The binder covers a patch of a Flavobacteriaceae beta-glucosidase where a short, polar helix lies beside strands bearing aromatic and aliphatic side chains, with charged loops around the rim. It is a nanobody (VHH) of 115 residues. All structures and binding effects described here come from computation, and none has been measured in the laboratory.

Target sequence: MSYTDYQYSNLKIKSKIDINDERFSVSLKVKNIGDMDGTEIVQLYMSPIDKASTQKPIQLKGFERVELKTGEEKILTFNVSPEQFVQYKNNKWIVESGKYQLKIGASSTDIRLEGVIELKGKDVILENGRDVFFTMNKTK

Starting nanobody: EVQLVESGGGLVQTGDSLRLSCAASGSTSSIVLSAWFRQAPGKQRELVARVWSSGSTDYADFAKVRFTISRDTAKQTVYLQMSSLRPEDTAVYYCAVIRRFTVYWGQGTQVTVSS

Residues are numbered sequentially along each chain, with no antibody numbering scheme. Substitutions are always in the binder, and each mutant is compared with the parent sequence, meaning the best design up to that point.

The first mutant is W52Y, in CDR2, where the tryptophan rests against target Q59, Q84 and V86. The substitution is predicted to destabilize the complex. Tyrosine hydrogen-bonds to the backbone of target V86, but that apparently does not repay the lost contacts, including the one with Q59.

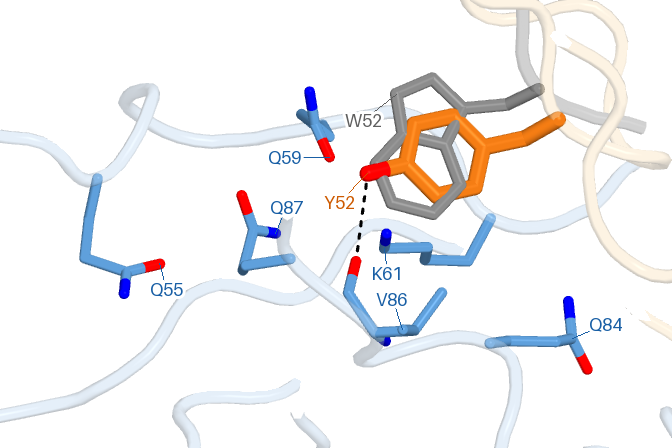
W52Y near target Q59, Q84 and V86, with the old side chain gray, the new one orange and target residues blue. In every panel, a dashed line is a polar contact in that particular model; the discussion ignores those that don't recur across predictions.

V32L and S54G come together. In CDR1, V32 touches target E83 and Q84, while S54 in CDR2 lies against target L60 and K61 and hydrogen-bonds to the L60 backbone. The pair is predicted to be damaging. Leucine keeps valine's partners, but glycine only grazes target F63, and the binder shifts. Losing the serine hydroxyl is a plausible cause, though either substitution could be responsible.

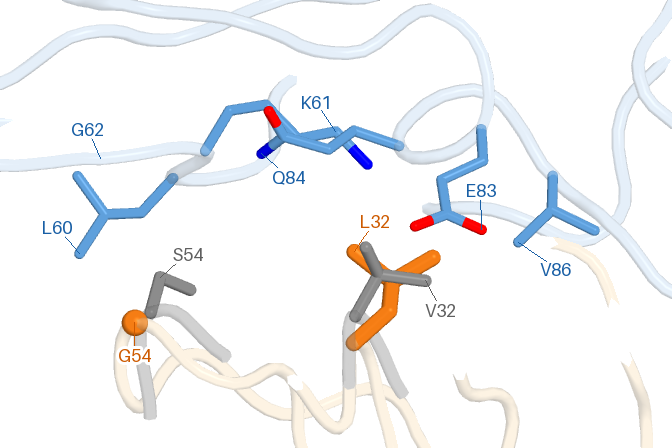
V32L and S54G with target L60, K61, E83 and Q84.

T102D alters a CDR3 threonine that leans on target E127. It is predicted to destabilize the complex severely. No reliable binding arrangement emerges, perhaps because the new carboxylate repels the glutamate.

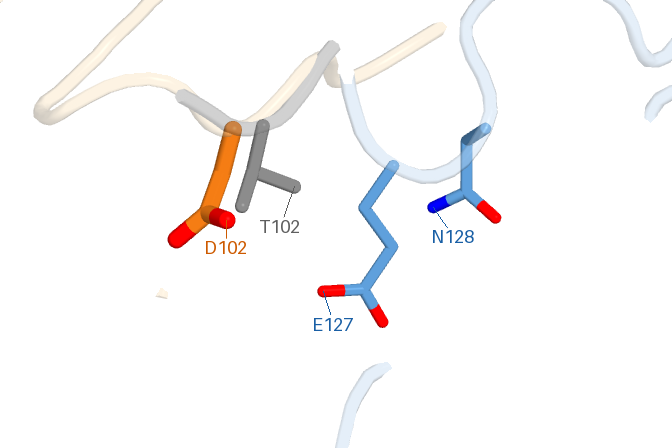
T102D overlaid on the parent's pose, beside target E127 and N128.

V32Q replaces the valine that sits against target E83 and Q84. This is predicted to be very damaging, and the binder has no dependable placement. A longer, polar side chain may fit poorly against the helix.

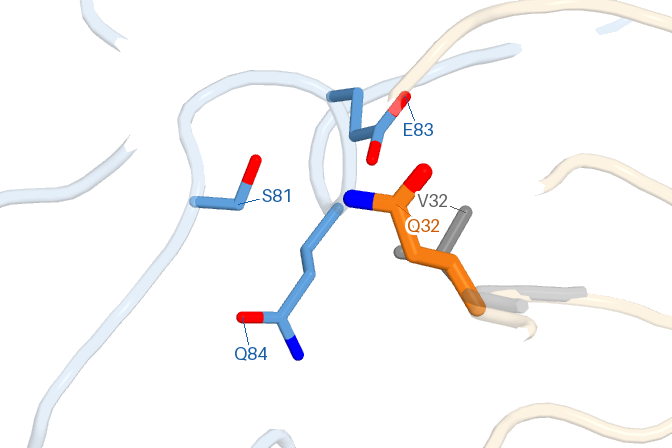
V32Q overlaid on the parent's pose, near target S81, E83 and Q84.

F101W enlarges a CDR3 ring that contacts target P82, E83 and L126, at a position whose backbone bonds to target E83 and E127. The substitution is predicted to stabilize the complex and is carried forward. Tryptophan keeps the P82 and E83 contacts, gives up L126 and the E127 bond, and reaches target V95 and V124. The larger ring probably fills this hydrophobic pocket more completely.

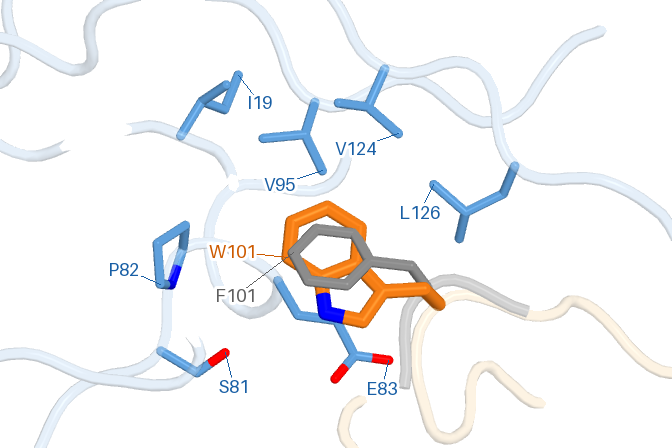
F101W among target P82, E83, V95, V124 and L126.

Y104K exchanges a CDR3 tyrosine lying over target G129. It is predicted to be tolerated, with no gain, so the parent sequence stays. Lysine finds no lasting partner, suggesting that the ring's contact contributes little.

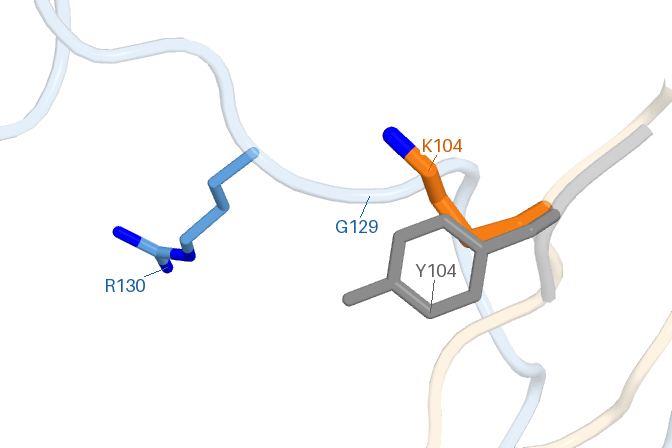
Y104K beside target G129 and R130.

The next mutant combines W101F and T102V. W101 occupies the pocket of target P82, E83, V95 and V124, and T102 now only brushes the target loop from L126 to G129. Together they are predicted to destabilize the complex. Phenylalanine returns to L126 and loses V95 and V124, while valine hardly engages the loop. The earlier comparison at position 101 points to the smaller ring, although valine may share the cost.

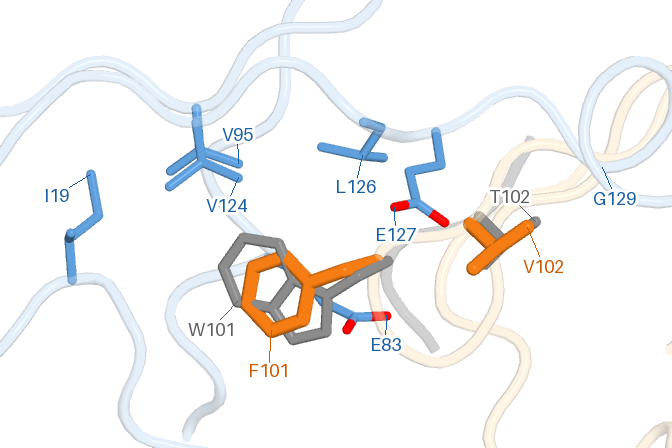
W101F and T102V with target V95, V124, L126 and E127.

V103T puts a hydroxyl in place of a methyl group in CDR3. The valine contacts target W93 and N128, and its backbone pairs with those of target E127 and G129. The change is predicted to be damaging. Threonine retains only the W93 contact, so a polar group here may unsettle the backbone pairing.

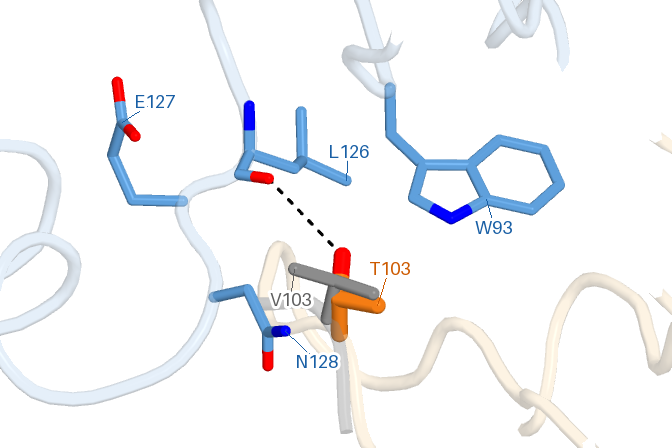
V103T near target W93, L126, E127 and N128.

I98Y and W101Y both fall in CDR3, where I98 nestles against target E83, W93 and L126, and W101 holds the valine-lined pocket. The pair is predicted to destabilize the complex greatly. The binder adopts a different orientation, with Y98 leaving target W93 for F133 and F134, and Y101 bonding to the target I19 backbone. Tyrosine may be too bulky for position 98, but that substitution is not tested alone.

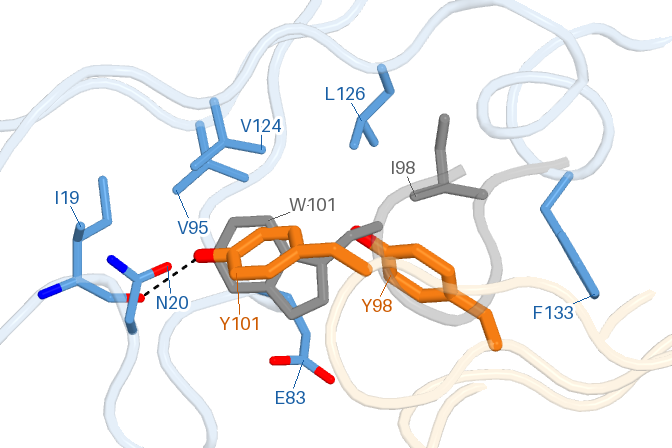
I98Y and W101Y with target I19, E83, V124, L126 and F133.

S56M lengthens a CDR2 side chain that touches target L60. It is predicted to be neutral and is not kept. Methionine adds contact with target Q59, which seems to be worth little.

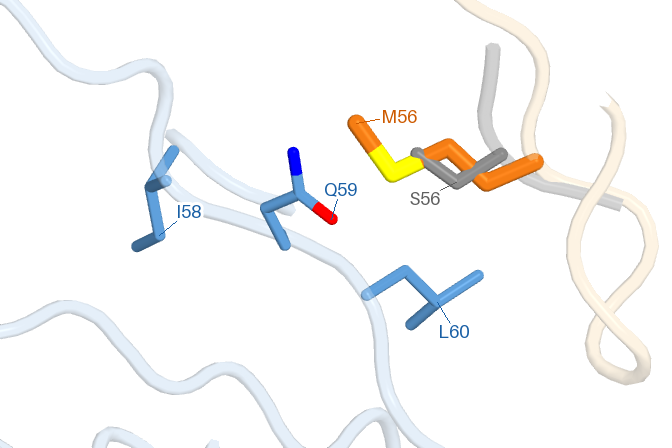
S56M alongside target I58, Q59 and L60.

D58L is paired with R99K. In CDR2, D58 contacts target K56 and hydrogen-bonds to target Q59, whereas R99 in CDR3 only skims target E83. The mutant is predicted to be tolerated, leaving the parent sequence unchanged. Both new side chains make only glancing contact. Gains elsewhere, such as binder L47 meeting target Y88, may offset the lost hydrogen bond.

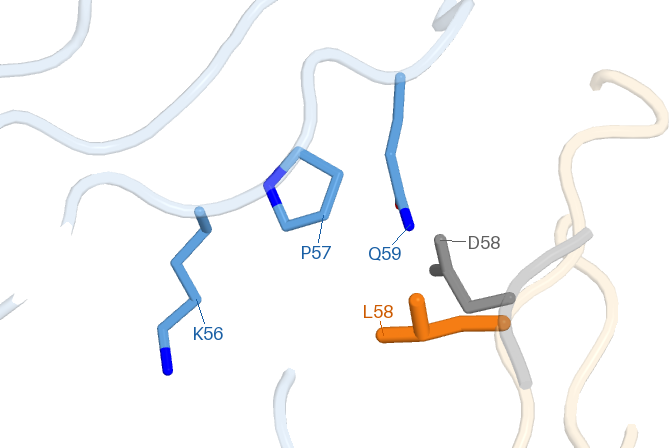
D58L near target K56, P57 and Q59.

I98N swaps out the isoleucine lodged among target E83, W93 and L126. The substitution is predicted to be severely damaging. No convincing complex is obtained, probably because a polar amide is a poor partner for the tryptophan and leucine.

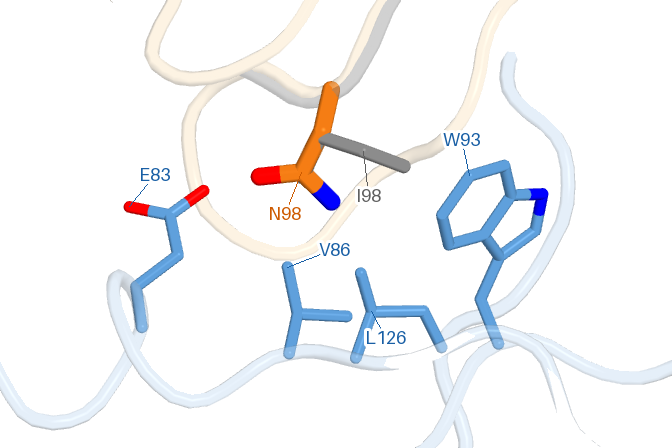
I98N overlaid on the parent's pose, among target E83, V86, W93 and L126.

T102K changes the threonine that brushes the target's L126 to G129 loop. It is predicted to be advantageous and joins the parent sequence. Lysine forms a salt bridge with target E127 and lies against G129. Set beside the aspartate result, this suggests that charge matters here.

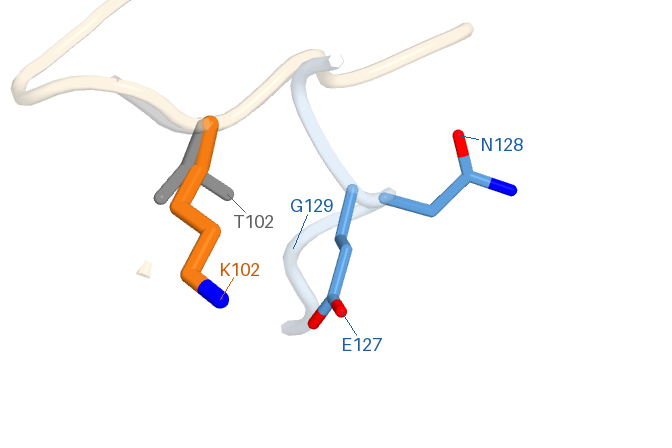
T102K beside target E127, N128 and G129.

R50Q and W52Q alter CDR2 together. R50 is in faint contact with target Q87, and W52 in this parent rests on target V86. The pair is predicted to stabilize the complex, and both are carried forward. Q52 hydrogen-bonds to target Q59 and K61, while Q50 lightly touches target Q55 and W93. An amide plausibly suits this polar strand, though the gain cannot be assigned to either substitution alone.

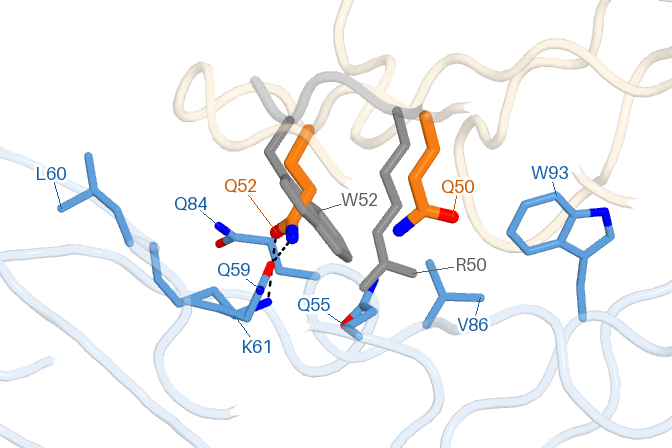
R50Q and W52Q with target Q55, Q59, K61, V86 and W93.

W101Y, on its own this time, replaces the indole set against target P82, E83, V95 and V124. It is predicted to be damaging. Tyrosine keeps both valine contacts, adds target L126 and hydrogen-bonds to the backbones of target I19 and E83, but loses P82. Those bonds may not compensate for burying a hydroxyl and shrinking the ring.

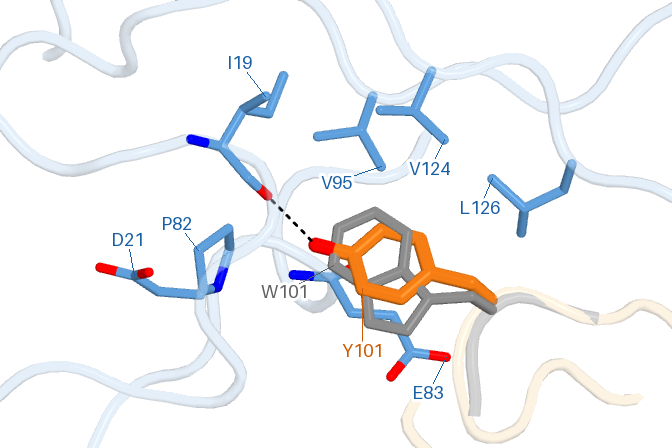
W101Y among target I19, P82, E83, V95 and V124.

Q52W and W101F restore two starting residues, replacing the glutamine bonded to target Q59 and K61 and the tryptophan in the pocket. This mutant is predicted to destabilize the complex. W52 lies against target Q59, Q84 and V86 without those hydrogen bonds, and F101 misses target V95 and V124. Both losses could contribute.

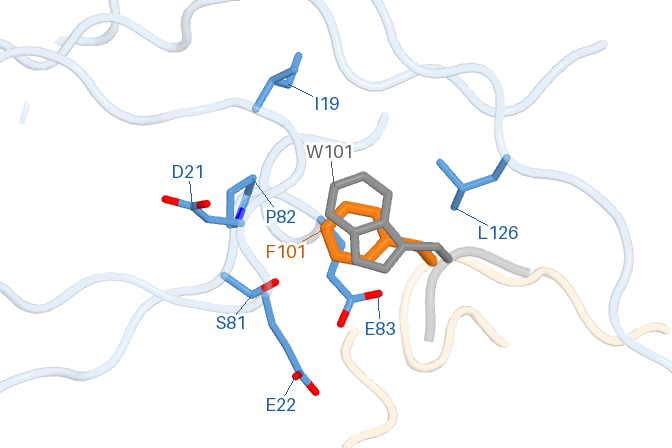
W101F near target I19, P82, E83 and L126.

R99Q removes the charge from a CDR3 residue at the fringe of target E83. It is predicted to make no real difference and is not kept. Glutamine is just as peripheral, so this side chain probably matters little.

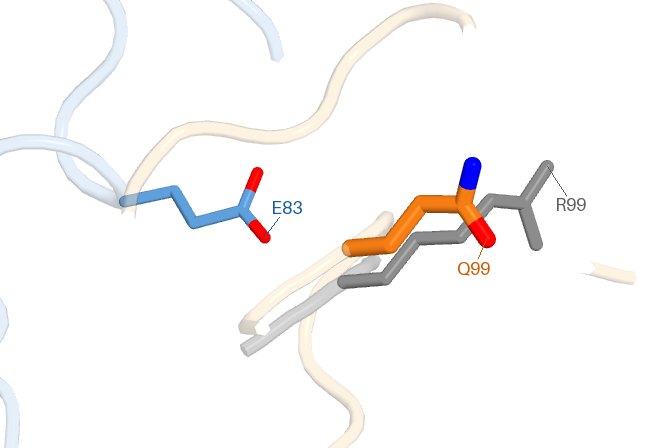
R99Q beside target E83.

The best design overall carries R50Q, W52Q, F101W and T102K. It is predicted to form a much more stable complex than the starting nanobody, and its interface is modelled with confidence.

Final nanobody: EVQLVESGGGLVQTGDSLRLSCAASGSTSSIVLSAWFRQAPGKQRELVAQVQSSGSTDYADFAKVRFTISRDTAKQTVYLQMSSLRPEDTAVYYCAVIRRWKVYWGQGTQVTVSS

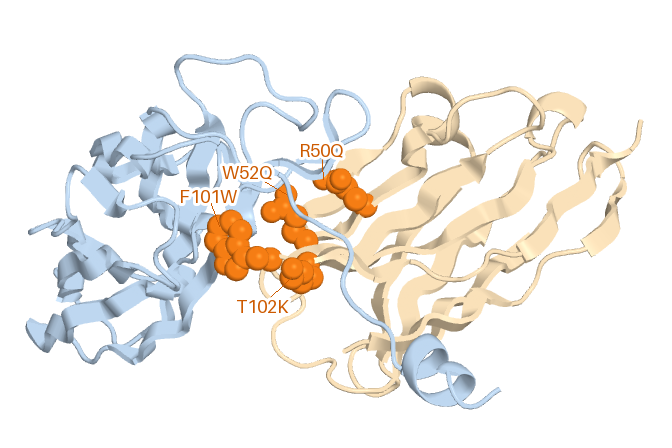
The final complex, with the target pale blue, the binder pale orange and side chains that differ from the start as orange spheres.

Against this target, the predictions favor a hydrophobic CDR3 core: isoleucine at binder position 98 and valine at 103 against target W93 and L126, and tryptophan at 101 reaching target P82, V95 and V124. Backbone hydrogen bonds to target E83, E127 and G129 hold this loop in place, and binder L33, A35 and F37 add further cover over W93.

Around that core, the predictions favor lysine at binder position 102 near target E127, although the final model shows its G129 contact without the salt bridge. They also favor glutamines at 50 and 52 as a pair, with Q52 bonding to target Q59 and K61, and keeping binder V32 and S54. Positions 56, 58, 99 and 104 appear more forgiving. The changes to avoid, by prediction, are polar residues at 32, 98 or 103, an acid at 102, tyrosine at 52 and a smaller ring at 101.